Side-chain changes in a minibinder against very short patch repair endonuclease

A surface that mixes lysines and arginines with exposed aromatic and aliphatic groups asks a binder to cover nonpolar patches while leaving the nearby charges paired or solvated. This site on very short patch repair endonuclease, a bacterial DNA repair enzyme, poses that problem to a helical minibinder of 63 residues. All structures and effects on binding described here come from computation rather than experiment.

Target sequence: MADVHSKETRSYNMSRIRSKDTKPELLVRKFLHKNGFRYRLHVKDMPGKPDIVLPKYKTVIFIHGCFWHGHEGCKKAALPETRREWWETKINYNNKNDVNVEALLKAAGWNIITIWQCDMKKSLLENTFNNLLENLRQIS

Starting binder sequence: MSKLEKKMMKEAKNDEELDEFVAEELGDVELSFILRDQGESLEETIKFIAFIYEDFYDEDDDQ

Backbone model:
């Protein structure tokens, strides 16, 4: 079990490493821009810190990793066997947080679009983006 | 073996190189830290992470 100093050291070291936007996030942003949608990124004071915010449509987009958000029925959400009960607890907490975040956003009047990692692979990408566009056009 | 797993095995020879690769290419270094803290070997950590992210890795897009 890592001690407190080990966690702080890892956190500090991570802050020095440049982060790169994920490929799914970049693809969604490029699609939105190409289709004329104005969006904001990194809006901090919103529940769940949505990946993309479309204020004109009162809509947020979450791009969920299937592992971290426990996508039911998805093989990419399979848990490690080592410390499996720890992972079950961790992912269950994330799922409960996701439900709470969605409830808060809906209560504030936001439409929520969730795009799962597995729906962003090349063979499914066109269908995923067509559905996104249809949803956004119906809101406006 | 996926293209991502092959690349990770070739380029990440130690914990520091793995963390740098994951942070730069995949954006999920937290998973790498947790798996190793729980006792997974470097090789097993690479295999798991590569499986999670293989659908998004394409060498042609990164070149």
């Amino acid at each position: 079990m890592a001690d407190v100093h080990s966690k702080e050291t890892r956190s500090y070291n991570m802050s020095r490493i440049r982060s790169k936007d994920t490929k799914p996030e970049l693809l969604v942003r490029k699609f939105l821009h190409k289709n004329g949608f104005r969006y904001r990124l990194h809006v901090k004071d919103m529940p769940g810190k949505p990946d993309i915010v479309l204020p004109k449509y009162k809509t947020v987009i979450f791009i969920h990793g299937c592992f971290w958000h426990g996508h039911e029925g998805c093989k990419k959400a399979a848990l490690p066997e080592t410390r499996r009960e720890w992972w079950e607890t961790k992912i269950n907490y994330n799922n409960k947080n996701d439900v709470n975040v969605e409830a808060l956003l809906k209560a504030a009047g936001w439409n929520i679009i969730t795009i799962w990692q597995c729906d962003m692979k090349k063979s499914l990408l066109e269908n995923t983006f067509n559905n996104l566009l249809e949803n956004l056009r119906q809101i406006s | 073996m996926s293209k991502l797993e092959k690349k990770m095995m070739k380029e990440a020879k130690n914990d520091e190189e793995l963390d740098e690769f994951v942070a730069e290419e995949l954006g999920d270094v937290e998973l790498s830290f947790i798996l190793r803290d729980q006792g997974e070997s470097l090789e097993e950590t690479i295999k798991f992470i590569a499986f999670i992210y293989e659908d998004f890795y394409d060498e042609d897009d990164d070149q």

Initially, binder helix 3 lies against target R10, M14, F67, W68, P80, W86 and W87, while helix 4 reaches target P24, F67, K75, K76, Q117 and their neighbours. Each mutant is made from, and compared with, the working design, meaning the best design so far.

The E24H mutant is examined for binding, and the predicted result is parity with the working design. Both glutamate and histidine at this helix 2 position only graze target K20, which suggests that the negative charge contributes little. The change is not kept.

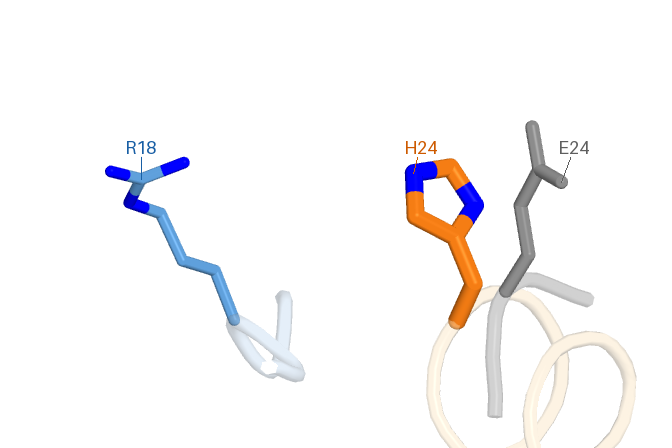
Binder change E24H near target R18, with the old side chain gray, the new one orange and the target blue. Dashes in these pictures mark polar contacts in a single prediction; the text goes by what most predictions agree on, which may be fewer bonds.

For predicted binding, F33Y is beneficial. Tyrosine in helix 3 rests against target R10 and M14, just as phenylalanine does, while binder I52 loses contact with target K76. A ring bearing a hydroxyl may suit this partly charged patch, although no new contact explains the gain. F33Y enters the working design.

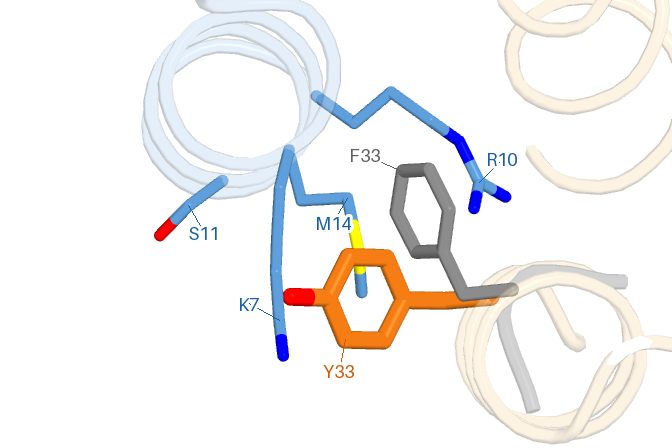
Binder change F33Y with target K7, R10, S11 and M14.

L26I with D61T produces modelled binding equivalent to that of the working design. Position 26 in helix 2 gives up a glancing contact with target T22, loop position 61 loses its salt bridge to target K23, and binder R36 comes near the like charge of target R10. Neither lost contact appears essential, and neither change is kept.

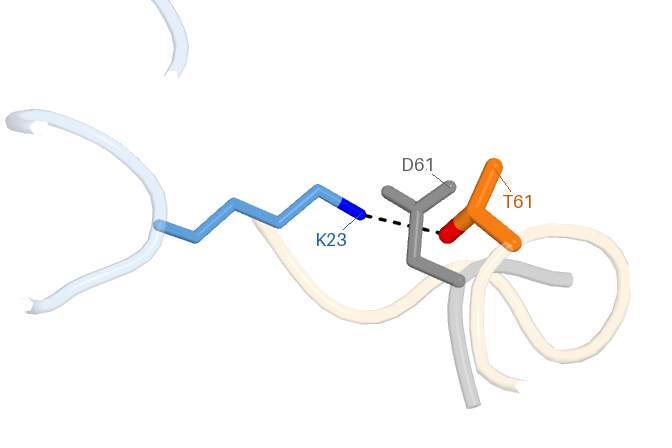
Binder change D61T with target K23.

When A23N and Y33L are examined together, the prediction is parity. Position 23 in helix 2 trades marginal contacts with target S19 and K20 for one with R16. Leucine at 33 holds target R10 but not M14. New contacts, from binder V29 to target I17 and binder D58 to target K122, may compensate. The working design is unchanged.

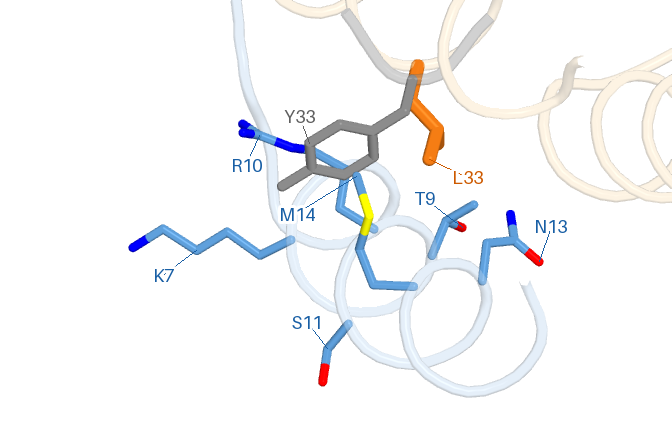
Binder change Y33L with target K7, T9, R10, S11, N13 and M14.

For computed binding, L26Y with E54D is very harmful. Tyrosine still only brushes target T22, and the shorter aspartate in helix 4 retains the salt bridge to target K76, but the binder shifts and its F48 leaves target L79. Either added bulk or shortened reach could be responsible, and both changes are dropped.

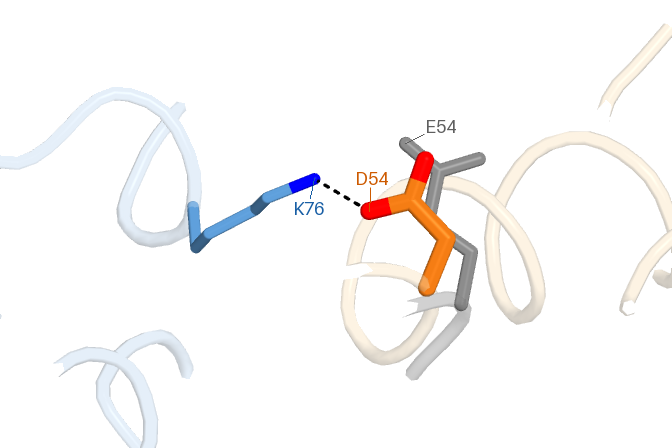
Binder change E54D with target K76.

S32D is expected to give binding equivalent to that of the working design. Serine in helix 3 has no stable partner, whereas aspartate forms a salt bridge with target R10. The pairing brings no clear benefit, perhaps because it only repays the cost of stripping water from the charges. Serine stays.

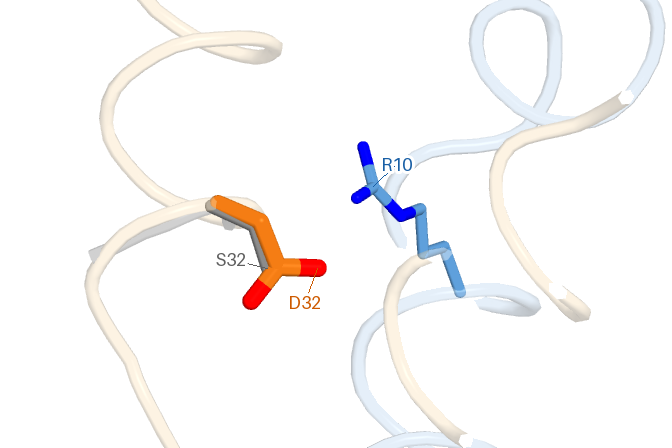
Binder change S32D with target R10.

For the mutant carrying F48I and F51E, the computed result is a large loss. In helix 4, F48 covers target F67, L79 and P80, whereas isoleucine makes no lasting contact here. Glutamate at 51 keeps the backbone hydrogen bond to target K76 but replaces packing against K75 and K76 with a salt bridge to K75. The binder also moves. Removing both rings may undermine the seating of this helix, and the pair is discarded.

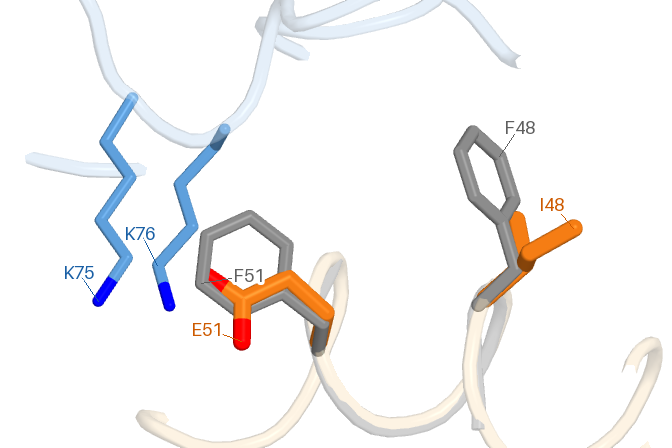
Binder changes F51E and F48I with target K75 and K76, the old binder laid onto the new pose.

For predicted binding, Q38W is strongly detrimental. Glutamine in helix 3 lies against target R83 and hydrogen bonds to target W87. With tryptophan, the binder cannot be placed reliably, so its contacts are unknown. A bulky ring plausibly fits poorly where a slender polar side chain sits, and Q38 is retained.

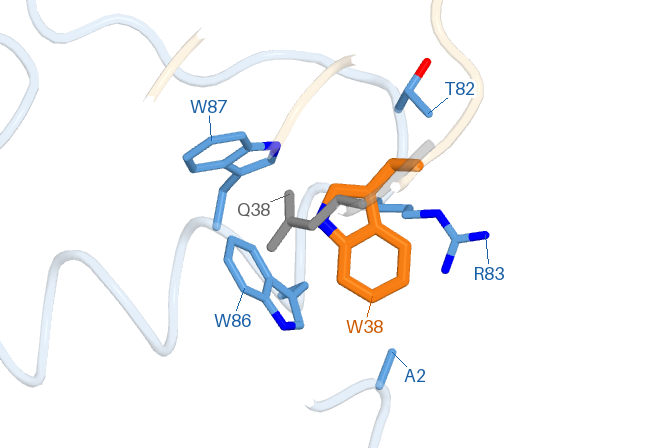
Binder change Q38W with target A2, T82, R83, W86 and W87.

R36V with E40N produces tighter predicted binding than the working design. Arginine at 36 in helix 3 has no steady partner, while valine packs against target R10. In the following loop, asparagine preserves the hydrogen bond to target T82 and adds packing there. Binder D19 also gains contact with target M14. Replacing a positive charge near R10 with a nonpolar group may help, but neither change is tested alone. Both are carried forward.

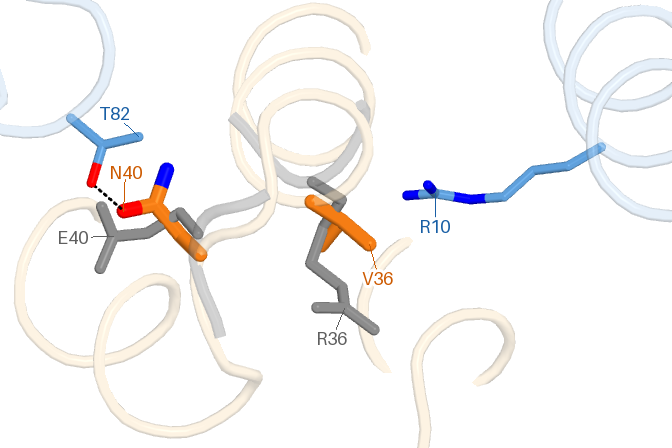
Binder changes E40N and R36V with target R10 and T82.

Examined together, Y33A and D55E give predicted parity with the working design. Alanine abandons target M14 and scarcely reaches R10. In helix 4, glutamate keeps aspartate's contacts with target K76 and K121 and adds packing and a hydrogen bond to Q117. A loss at one site may offset a gain at the other. Neither change is adopted.

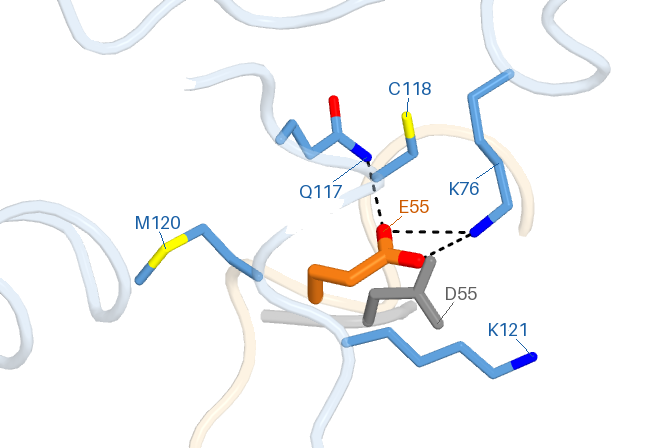
Binder change D55E with target K76, Q117, C118, M120 and K121, the old binder laid onto the new pose.

For modelled binding, F51N is inconsequential. Asparagine loses the ring's packing against target K75 and K76, yet the backbone hydrogen bond to K76 survives. The ring therefore seems dispensable in this background, although the working design keeps it.

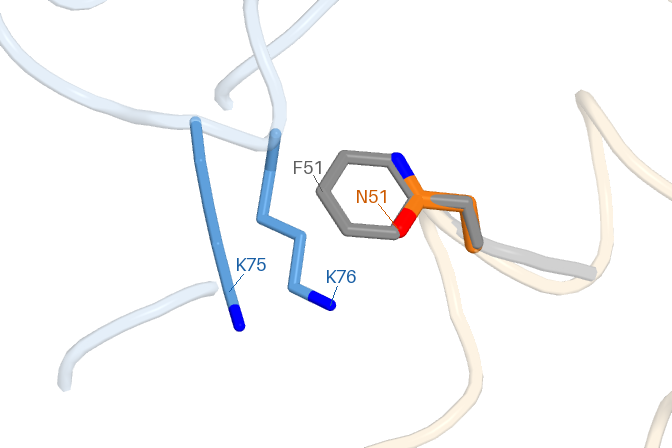
Binder change F51N with target K75 and K76.

G27M produces much looser predicted binding. This glycine, in the loop before helix 3, lightly touches target K20, and methionine does no more with target K23. The binder shifts, however, taking its D19 and V29 off target M14 and its E30 off target W68. The loop may need glycine's small size or backbone freedom, and G27 stays.

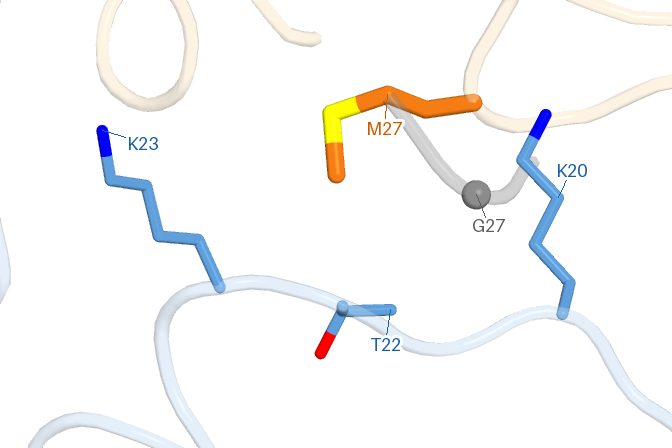
Binder change G27M with target K20, T22 and K23.

With D37W, N40T and F56W combined, the computed result is a loss. Tryptophan at 37 in helix 3 exchanges a salt bridge to target K7 for faint contacts with R10 and R83, and threonine at 40 hardly reaches target T82. Tryptophan at 56 in helix 4 still meets target K23, P24 and Q117, but loses M120 and the backbone hydrogen bond to K23. Every position gives something up, so none can be singled out, and no change is kept.

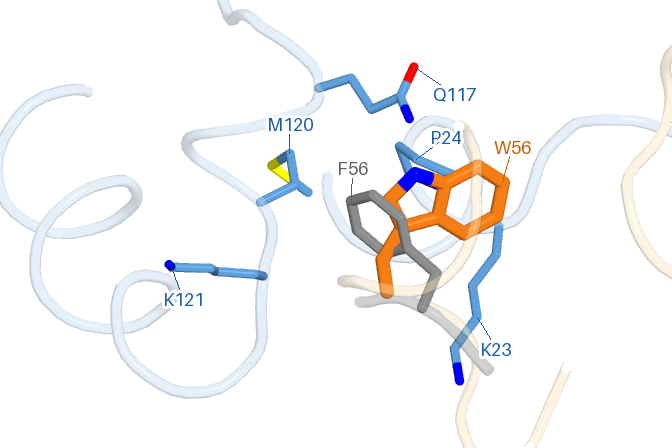
Binder change F56W with target K23, P24, Q117, M120 and K121.

For predicted binding, the combination of D19I, L35V and F51E is severely harmful. Beforehand, binder D19 in helix 2 pairs with target R10 and touches M14, binder L35 in helix 3 covers target P80 and W87, and binder F51 lies on target K75 and K76. The mutant has no trustworthy placement from which to read new contacts, and it is set aside. F51E is common to this and an earlier large loss, which makes it suspect without isolating it.

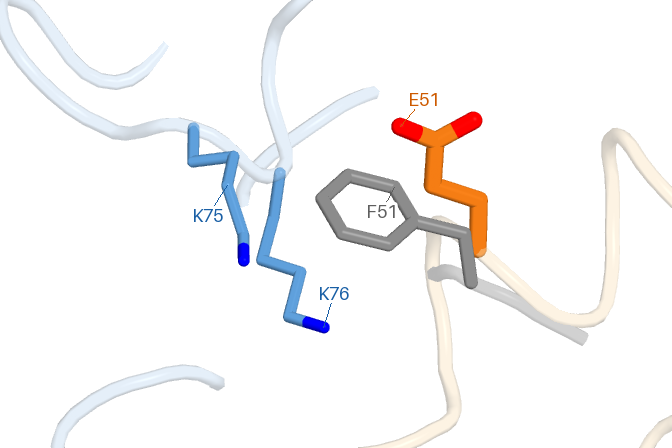
Binder change F51E with target K75 and K76.

L26F yields computed binding equivalent to that of the working design. Like leucine, phenylalanine only skims target T22, while binder V29 loses target M14. An aromatic ring is thus tolerated here, so bulk alone is unlikely to explain the result for L26Y with E54D. Leucine remains.

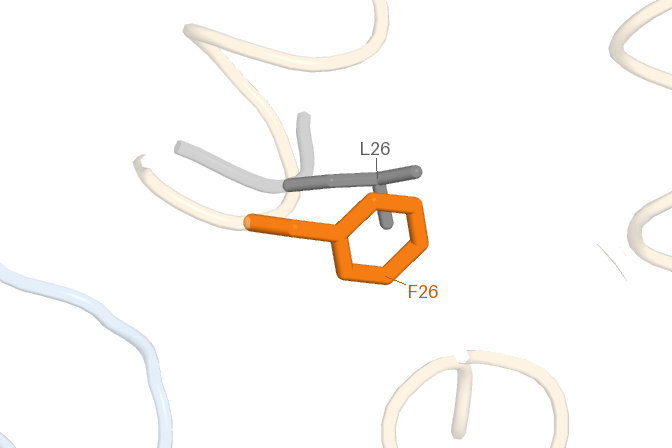
Binder change L26F, with no target residue close enough to be drawn.

When K7R, I34L and V36R are examined as a set, the prediction is parity. Position 7 in helix 1, previously without a partner, approaches the like charge of target R18. Leucine at 34 in helix 3 keeps target W86 and W87 and adds K90, while arginine at 36 loses target R10. In the shifted complex, binder Y33 leaves target R10 and M14, and binder E25 pairs with target R18. These effects may cancel, and the set is not kept.

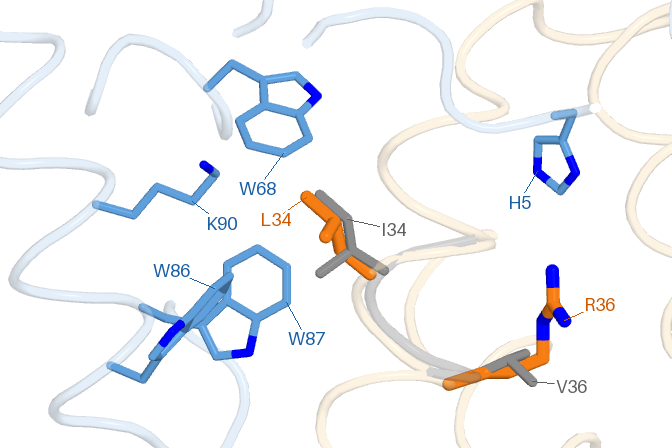
Binder changes I34L and V36R with target H5, W68, W86, W87 and K90, the old binder laid onto the new pose.

For modelled binding, D19E with Y33M and F48W is highly damaging. Glutamate at 19 loses target R10 and M14 despite its conserved charge, methionine at 33 keeps only target R10, and binder V36 disengages from that arginine. Tryptophan at 48 holds target L79 and P80 but trades F67 for A78. Disruption of either patch could account for the loss, and all three changes are dropped.

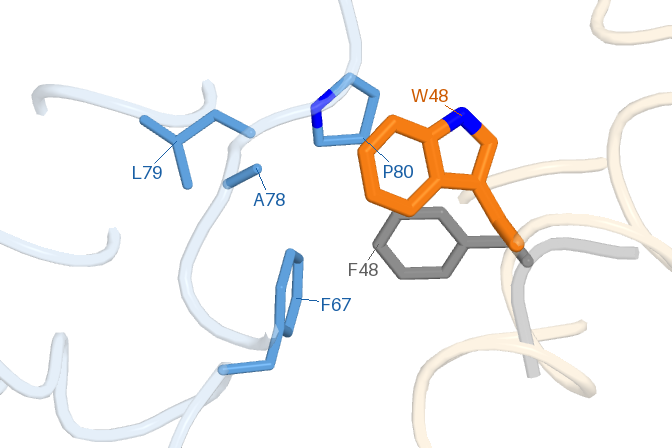
Binder change F48W with target F67, A78, L79 and P80.

Together, I34A, F48I and F56M produce tighter predicted binding than the working design. Alanine at 34 retains only target W87, and isoleucine at 48 only target P80. Methionine at 56 keeps the backbone hydrogen bond to target K23 and packing against P24, Q117 and M120, while exchanging packing on K23 for K121. Binder Q38 gains target W86 but loses its hydrogen bond to W87, and binder L31 and D19 leave target W87 and M14, respectively. Smaller or more flexible side chains may let the helices settle better, but the contacts do not clearly explain the gain or assign it to one change. All three are kept.

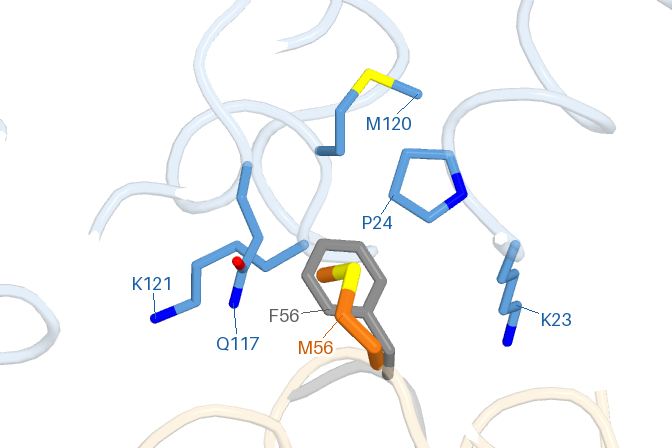
Binder change F56M with target K23, P24, Q117, M120 and K121.

This last mutant is the best design overall, carrying F33Y, I34A, R36V, E40N, F48I and F56M. Its predicted binding is far better than that of the starting binder, and its interface is modelled with confidence.

Final binder sequence: MSKLEKKMMKEAKNDEELDEFVAEELGDVELSYALVDQGNSLEETIKIIAFIYEDMYDEDDDQ

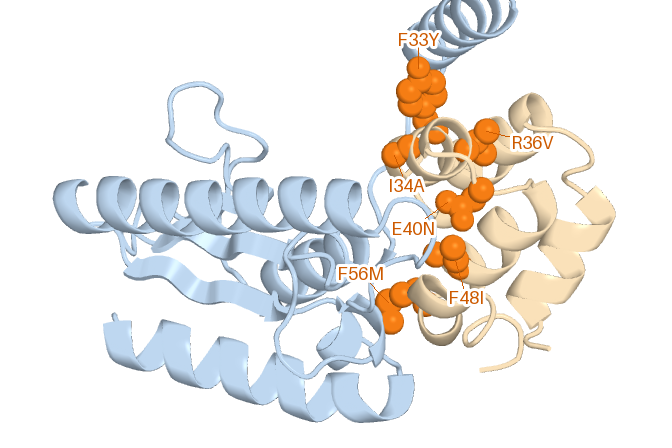
The whole final complex, with the target pale blue, the binder pale orange and the side chains that differ from the start as orange spheres.

The predictions favor a binder whose helix 3 covers the target's nonpolar groups, with L31 on target F67 and W68, L35 on target P80 and W87, and as little as alanine at 34 against target W87. Around target R10 and M14, they favor packing from binder V29, Y33 and V36, with D19 supplying a counter-charge. Tyrosine over phenylalanine at 33 is the only gain traced to a single change. Modestly sized polar side chains, binder Q38 and N40, suit target R83 and T82, while binder D28 hydrogen bonds to target W68. In helix 4, the favored design sets nonpolar I48, I52 and M56 against target P80, F67 and the P24 and M120 patch, respectively, and pairs binder E54 with target K76.

The predictions argue most directly against methionine in place of binder G27 and tryptophan at 38. Glutamate at 51, tryptophan at 37, 48 or 56, replacement of D19, and L26Y with E54D also merit caution, although each appears only in combination. Despite the target's many positive charges, an added salt bridge does not by itself improve computed binding, and larger side chains offer no general advantage over compact ones that fit the surface.